Engineering an antibody Fv against cytochrome b-c1 complex subunit 7

A helical tyrosine, with methionines nearby, marks the site addressed here on cytochrome b-c1 complex subunit 7 from Aculeata (the sequence may be just one domain). The structures and binding effects that follow are all predicted; nothing has been measured.

Target sequence: MFTVRKLAFELSGYNKYGVYTHDMIDYTDPVVREALRRLPKDMLDARNFRIIRAMQLNFLKTYLPREKWVTFEQDLEYRYLGQYIKEIEAERAEIQKFGCLNYSDTDWPADKPI

Starting Fv: VH: EVKLVESGGGLVKPGGSLKLSCAASGFSFVLGILSWVRQTPEKRLEWVVSIYFLDVAFYLDSVKGRFTVSRDNARNILYLQMTSLRSEDTAMYFCARVKYIGYLGYSVMDVWGAGTSVTVSS VL: DVLMTQTPLSLPVSLGDQASISCRSSQTLLEDDGDNYLDWFLQKPGQSPKLLIYKASNRYSGVPDRFSGSGSGTDFTLKISRVEAEDLGVYYCFQDYDIPPTFGGGTKLEIK

Backbone model:
């Protein structure tokens, strides 16, 4: 598990652009959109910066300095949406069980970033 | 709603080339994960290629060096450039959106297009 | 490559019957995280495949509860408790445990 997934992560090249796995989750999913809405402002701003930086680096055909690369271990330790997704999924299950309807299931427009 | 519409299929002779297109909407295309999957005349499904954020791609070994996946994020179009086509490449080609389930990295091909037909024949 | 073997190749049924489709992999699909990397798809006549089940046993959004998946490791089963006309088509199992991801050969569910 660890060795194969670490190799796949590093061969993908995302580590050289300084992004984490949770930066790349599709925000148009209603659960993910709500998780991002709950995320502390500074963490959300940092996420958006990492995404924009990665896009710019890729456009310029270059990488971060090696000291700024994300390691596989750092990525595993920074799954920052996990707690929010888990909480939101539990809330949705409770709402569905009791028939309350206050949760949005519509996707976020794909052309409007968070 | 997520929509995928393939085009560009046709009849081509062995050794020839085709470029398939997949027009996508309803999700974050730039962050999105997409795959090409083909279905042979015998109805066998075969994964061909997946493309991730920043155009990182993984190919089926038998198509490496012959097929190139790319995308135009401004137009939300996924491409499959096929070259050195063989009779074994004859199939219906689908594009599929890959959706990330939860935070642990499990992904599924949850939305597929209708497909575009490629026939490689003398 | 992981070989995915489906049985039967063709499954004639009457509407209202229970149907059971088997999928066997040449290596385990059970990951250290406890999940089986096995999905089920249905391809209705003239349509593209549609996701039914992921992680061996989880119904995807909008899939009726008459569909259930079970199994672990190398042996997996898809069951349909009461077959309806809209369930007819070809069922495929799919593994995304190891590269390349691979499909089973398909099981055609048809009226007897």
């Amino acid at each position: 598990m660890f060795t194969v997934r670490k190799l796949a992560f590093e061969l993908s090249g995302y580590n050289k652009y300084g992004v984490y796995t949770h930066d790349m989750i599709d925000y148009t999913d209603p659960v993910v959109r709500e998780a991002l809405r709950r995320l502390p402002k500074d963490m959300l701003d940092a996420r958006n910066f990492r995404i924009i930086r990665a896009m710019q680096l890729n456009f310029l055909k270059t990488y971060l300095p090696r000291e700024k690369w994300v390691t596989f271990e750092q990525d595993l330790e920074y799954r920052y949406l996990g707690q929010y997704i888990k909480e939101i999924e539990a809330e949705r299950a409770e709402i569905q069980k009791f028939g309350c309807l206050n949760y949005s299931d519509t996707d976020w427009p794909a052309d409007k970033p968070i | 709603e997520v929509k995928l519409v393939e085009s560009g299929g046709g009849l081509v002779k062995p050794g020839g080339s085709l470029k398939l297109s997949c027009a996508a909407s309803g999700f974050s295309f730039v962050l999105g994960i997409l795959s090409w999957v083909r279905q042979t005349p015998e109805k066998r499904l075969e994964w061909v290629v997946s493309i991730y954020f920043l155009d990182v791609a993984f190919y089926l070994d038998s198509v490496k060096g012959r097929f190139t996946v790319s995308r135009d994020n401004a137009r939300n179009i996924l491409y499959l450039q096929m070259t050195s086509l063989r009779s074994e490449d004859t199939a219906m080609y689908f594009c599929a959106r890959v959706k990330y389930i939860g935070y642990l990295g499990y992904s599924v091909m949850d939305v597929w297009g209708a497909g575009t037909s490629v026939t490689v024949s003398s | 490559d992981v070989l995915m073997t489906q049985t039967p190749l063709s499954l004639p049924v009457s509407l209202g019957d229970q149907a059971s489709i088997s999928c066997r992999s040449s290596q385990t699909l059970l990951e250290d995280d406890g999940d089986n990397y096995l999905d089920w798809f249905l391809q209705k006549p003239g349509q593209s495949p549609k996701l039914l089940i992921y992680k061996a046993s989880n119904r995807y959004s909008g899939v009726p509860d008459r569909f259930s998946g079970s199994g672990s490791g190398t042996d997996f089963t898809l069951k349909i408790s009461r077959v309806e006309a809209e369930d007819l088509g070809v069922y495929y199992c799919f593994q995304d445990y190891d590269i390349p991801p691979t499909f089973g050969g398909g099981t055609k569910l048809e009226i007897k």

Numbering runs sequentially along each chain. H: and L: mark the antibody's heavy and light chains, and residues without a prefix belong to the target. Each round makes swaps in the parent, the best design so far, and is judged against it.

The tyrosine is Tyr14, and at the outset H:Phe53, H:Leu54 and H:Val56 of CDR-H2 gather around it. CDR-H1 rests against Tyr27 in a target loop. From CDR-H3, H:Arg97 and H:Lys99 form salt bridges with Asp26 and Asp29, while L:Tyr37 hydrogen-bonds to Arg5.

1. With H:L31F, L:E31D and L:I99L, the design ranks about level with the parent, which stays. H:Phe31 lies against Tyr27 as the leucine did. L:Asp31 loses a faint contact with Met1, which L:Leu99 now reaches. The Fv shifts, gaining contacts with Thr28 and Ile51 but giving up the Asp26 salt bridge, the Arg5 hydrogen bond and the H:Val56 contact with Ser12. These gains and losses may cancel.

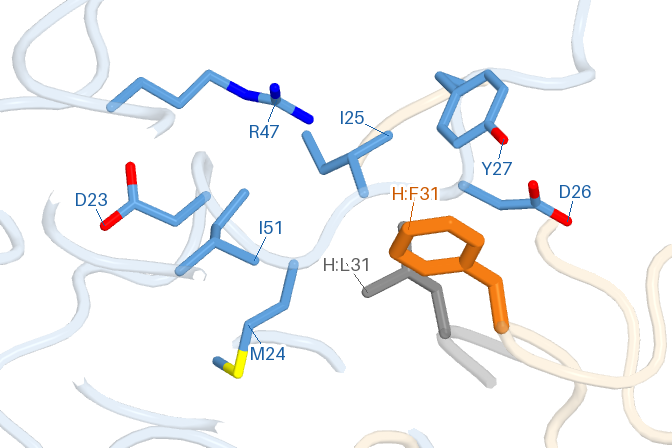
H:L31F near Met24, Tyr27 and Ile51, with the old side chain in gray, the new in orange and target residues in blue. Only one of the repeated predictions is pictured each time, with dashes for its possible hydrogen bonds; only those that persist from model to model count as bonds in the text.

2. The single swap H:F53M ranks worse and is dropped. In the parent, H:Phe53 nestles against Tyr14, Met24 and Met55, and also makes a backbone hydrogen bond with Tyr14. The methionine variant cannot be placed reliably on the target. Both side chains are hydrophobic, so this patch probably prefers a broad, rigid ring to a flexible chain.

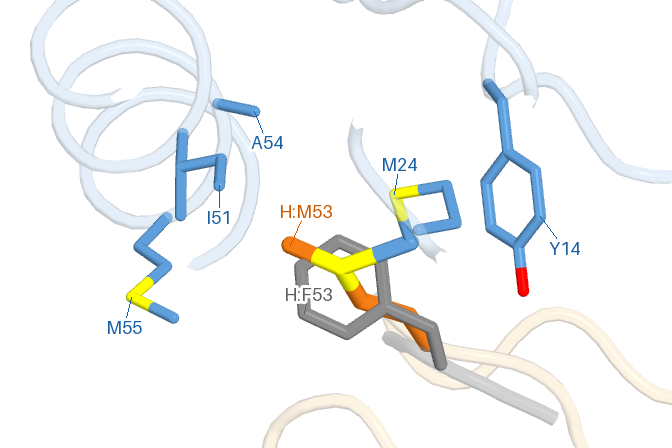
H:F53M among Tyr14, Met24, Ile51 and Met55.

3. Combining H:L54F, H:V56T and L:E31D ranks worse, so the parent is kept. H:Leu54 had fitted among Tyr14, Tyr17, Ala54, Met55 and Asn58, with H:Val56 against Ser12 and Tyr14, while L:Glu31 only grazed Met1. No dependable complex emerges for the variant. Adding bulk and polarity together to CDR-H2 may disturb its fit in this parent.

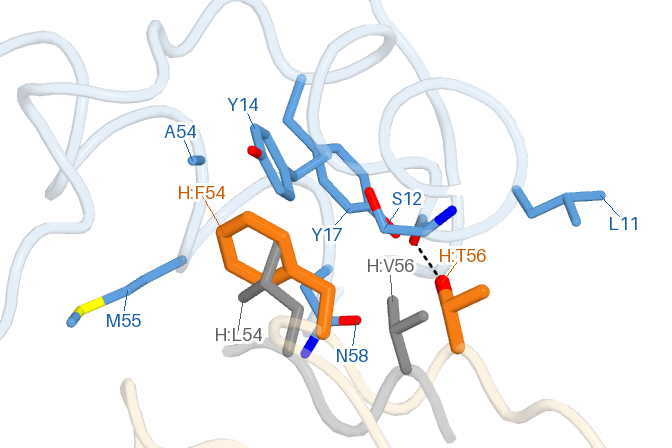
H:L54F and H:V56T near Ser12, Tyr14, Tyr17 and Asn58.

4. H:L54F and H:V56T, now joined by L:I99L, rank worse again and are set aside. L:Ile99 had no lasting hold on the target, and the variant's placement is uncertain. Since both light-chain swaps were tolerated in round 1, suspicion falls on the heavy-chain pair, though its members cannot be separated.

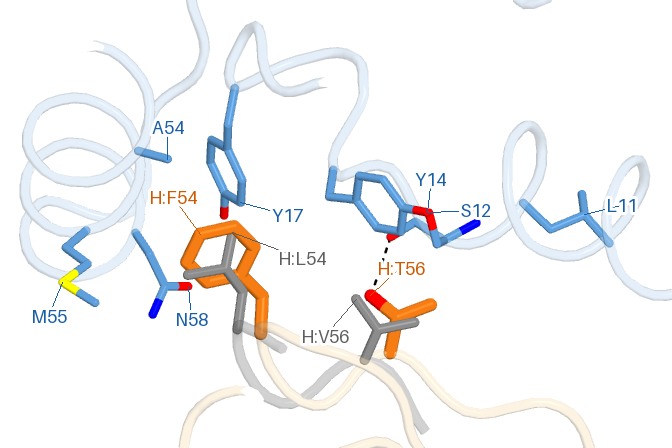
H:L54F and H:V56T beside Leu11, Ser12, Tyr14 and Met55.

5. The set H:S28R, H:V56T and H:Y100N ranks worse and is not retained. It replaces a small residue against Tyr27 with a long cation, adds a hydroxyl beside Ser12 and Tyr14, and removes a CDR-H3 ring that brushed Ile25. Without a trustworthy model of the complex, no one swap can be blamed.

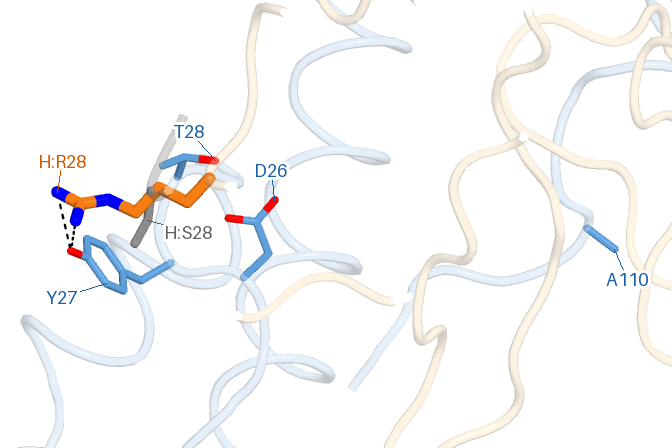
H:S28R near Asp26, Tyr27 and Thr28.

6. H:F27P, H:L31V and H:Y52W together rank worse, leaving the parent in place. H:Leu31 had leaned on Tyr27, whereas H:Phe27 only skimmed Asp26 and Thr28, and H:Tyr52 skimmed Tyr14. The variant finds no convincing position. Proline might reshape CDR-H1, valine shortens the reach toward Tyr27, and tryptophan could crowd CDR-H2.

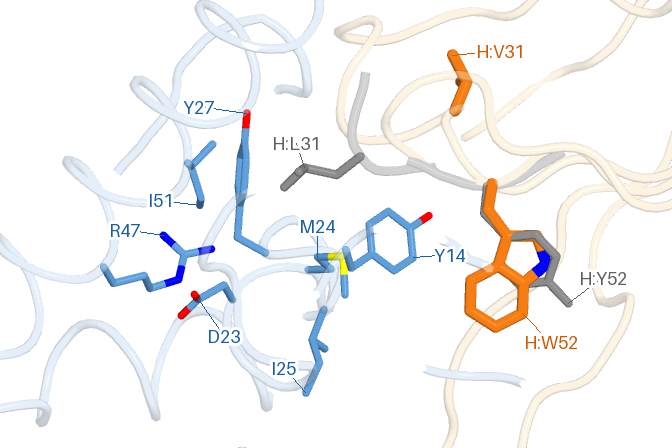
H:L31V and H:Y52W near Tyr27 and Tyr14, with the variant superimposed on the parent's pose.

7. With H:V30M, H:L31F and H:F53W, the design ranks better and becomes the parent. H:Trp53 keeps the contacts of the phenylalanine, including the backbone hydrogen bond, and extends to Ile51. The other positions loosen: H:Met30 lacks the valine's slight contact with Met55, and H:Phe31 only brushes Tyr27. The larger ring at H:53 is the likeliest contributor, consistent with round 2, but it is not tested alone.

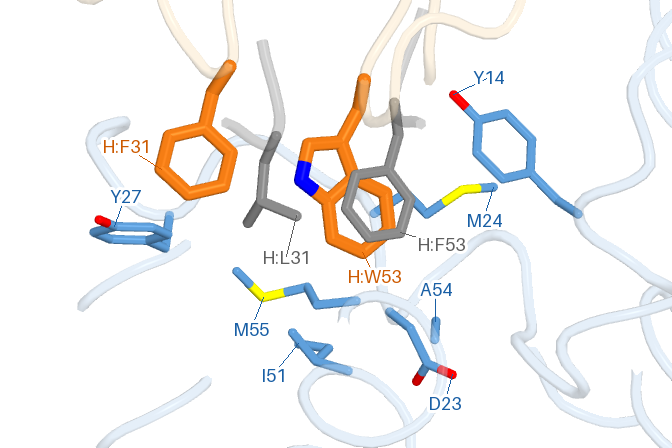
H:F53W and H:L31F near Tyr14, Met24, Tyr27, Ile51 and Met55.

8. H:W53S, H:V56L and L:E31K rank far worse and are discarded. Serine removes the ring that covered Tyr14, Met24, Ile51 and Met55, and leucine adds bulk beside Ser12. Lysine reverses the charge of L:Glu31, which in this parent forms a salt bridge with Arg5. The complex is no longer modelled with confidence, plausibly reflecting both lost burial and repulsion.

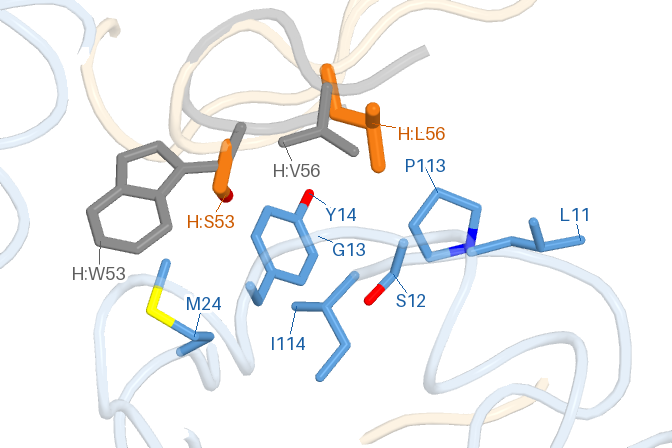
H:W53S and H:V56L near Ser12, Tyr14 and Met24.

9. The combination H:F31Y, H:Y52T and L:D98F also ranks far worse, and the parent stands. The original residues made only glancing contact with Tyr27, Tyr14 and Val4, respectively, and the variant has no reliable placement. Such light contacts do not explain so large a drop.

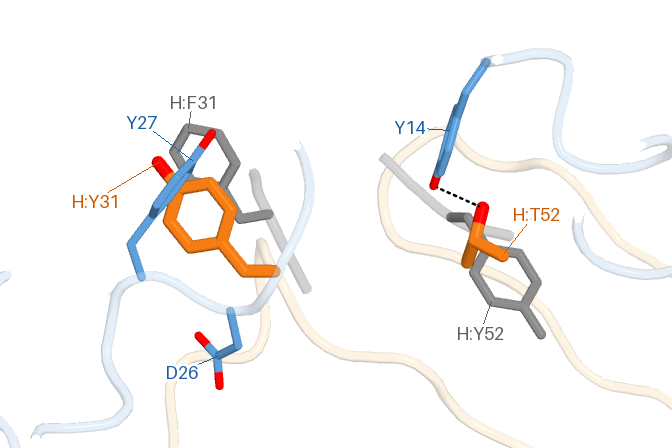
H:F31Y and H:Y52T near Tyr14, Asp26 and Tyr27.

10. Three CDR swaps in the light chain, L:D33K, L:Y37R and L:D98N, rank about the same as the parent and are not adopted. L:Lys33 forfeits the aspartate's salt bridge to Arg5, and L:Arg37 brings a like charge close to that arginine. L:Asn98 sits more firmly against Val4. The electrostatics look unfavorable, yet the ranking holds, suggesting that this edge of the site is forgiving.

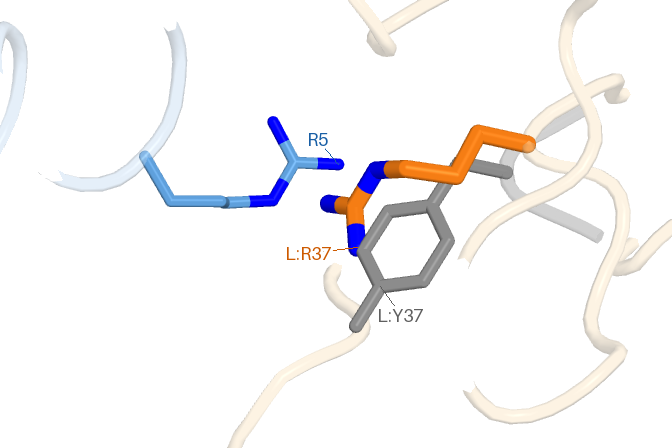
L:Y37R beside Arg5.

11. H:Y52E, H:L54F and L:E31D rank better, and all three pass into the parent. H:Glu52 trades a marginal contact with Tyr14 for a hydrogen bond to Ser12. H:Phe54 keeps Tyr14, Tyr17, Ala54 and Asn58 as neighbors and gains Met24, losing Met55 and a backbone hydrogen bond with Asn58. L:Asp31 preserves the Arg5 salt bridge.

The Fv also settles differently. H:Trp53 gives up Ile51, Met55 and its Tyr14 hydrogen bond but reaches Thr21, while H:Phe31 meets Met24 and H:Ser28 gains a backbone hydrogen bond with Asp26. The contrast with rounds 3 and 4 suggests that H:Phe54 depends on its surroundings.

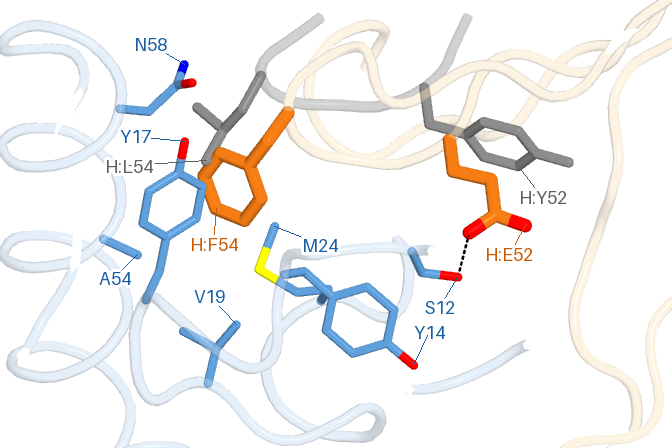
H:L54F and H:Y52E near Ser12, Tyr14, Tyr17, Met24 and Asn58.

12. With H:F31Y, H:V56K and H:R97Y, the design ranks far worse, and the swaps are dropped. H:Phe31 now sits among Met24, Tyr27, Ile51 and Met55, a largely nonpolar setting that may not suit a hydroxyl. Lysine puts a long charged chain by Ser12, and losing H:Arg97 removes the Asp26 salt bridge. Any of these could contribute, as no credible complex is obtained.

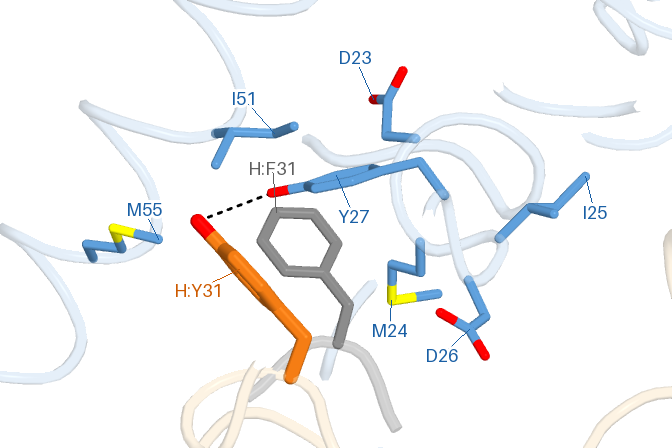
H:F31Y near Met24, Tyr27, Ile51 and Met55.

13. H:V56T, L:D35L and L:I99L rank better and are carried forward. Threonine, close to valine in shape, stays against Ser12 and adds a hydrogen bond to its backbone. Neither new leucine holds the target steadily, and the isoleucine's faint contact with Ala8 disappears. Elsewhere, H:Tyr100 gains a hydrogen bond to Arg79. Threonine appeared in the poorer designs of rounds 3 to 5, so any benefit may require the rearranged interface, in which H:56 no longer lies against Tyr14.

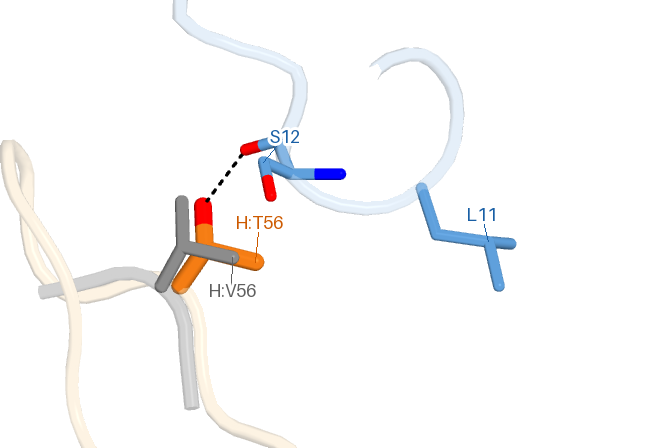
H:V56T beside Leu11 and Ser12.

14. The set H:S28K, H:F31Y and H:Y100F ranks far worse and is not kept. Lysine replaces a compact residue fitted against Asp26 and Tyr27. H:Tyr100 had lain along Thr21, His22 and Ile25, and phenylalanine cannot supply its hydrogen bond to Arg79. The variant's position is unresolved. H:F31Y recurs from rounds 9 and 12, which makes its hydroxyl suspect, although it always comes with other swaps.

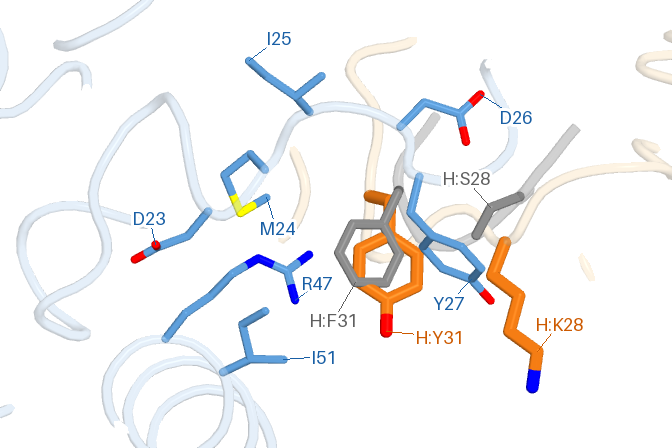
H:F31Y and H:S28K near Met24, Asp26, Tyr27 and Ile51.

15. On its own, L:P100Q ranks far better and gives the new parent. Neither proline nor glutamine makes sustained contact with the target, but their CDR-L3 neighbors change. L:Tyr97 gains a backbone hydrogen bond with Arg5, and L:Leu99 now rests against Val4 and Leu7. Proline restricts the backbone, so removing it probably lets the loop settle onto the target's first helix.

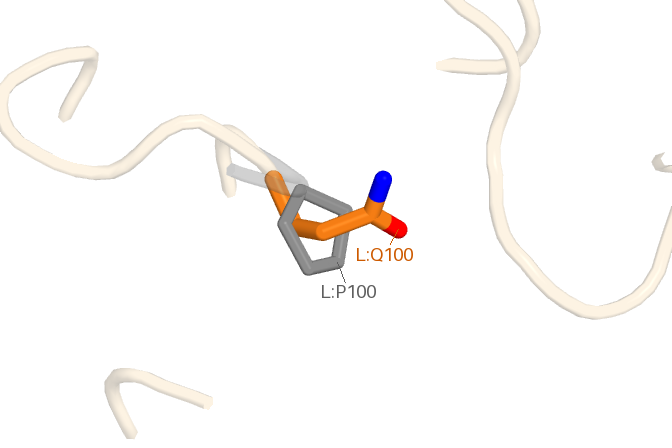
L:P100Q, with no target residue near enough to be drawn.

The best design overall is that of round 15, which ranks far better than the start and has a confidently predicted interface. It carries H:V30M, H:L31F, H:Y52E, H:F53W, H:L54F, H:V56T, L:E31D, L:D35L, L:I99L and L:P100Q.

Final Fv: VH: EVKLVESGGGLVKPGGSLKLSCAASGFSFMFGILSWVRQTPEKRLEWVVSIEWFDTAFYLDSVKGRFTVSRDNARNILYLQMTSLRSEDTAMYFCARVKYIGYLGYSVMDVWGAGTSVTVSS VL: DVLMTQTPLSLPVSLGDQASISCRSSQTLLDDDGLNYLDWFLQKPGQSPKLLIYKASNRYSGVPDRFSGSGSGTDFTLKISRVEAEDLGVYYCFQDYDLQPTFGGGTKLEIK

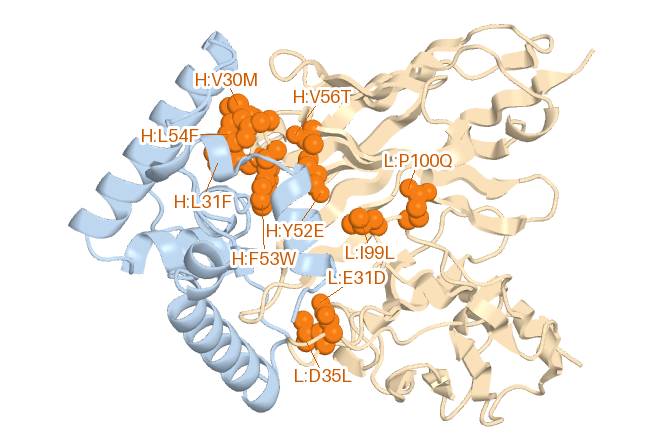
The final complex, with the target pale blue, the Fv pale orange and side chains that differ from the start as orange spheres.

For this target, the predictions favor aromatic rings at H:31, H:53 and H:54, covering the patch formed by Tyr14, Tyr17, Met24, Tyr27, Ile51 and Met55. Around it they favor matched polar partners: H:Glu52 and H:Thr56 for Ser12, a small H:Ser28 by Asp26, H:Tyr100 for Arg79, and cations at H:97 and H:99 for Asp26 and Asp29. Most of this evidence comes from grouped swaps. In the light chain, they favor an acid at L:31 near Arg5 and glutamine over proline at L:100, with L:Tyr97 against Val4 and L:Leu99 against Val4, Leu7 and Ala8.

The clearest thing to avoid is losing the ring at H:53. Tyrosine at H:31, long cations at H:28 and side chains larger than valine at H:56 also warrant caution, since they appear only in designs that rank worse.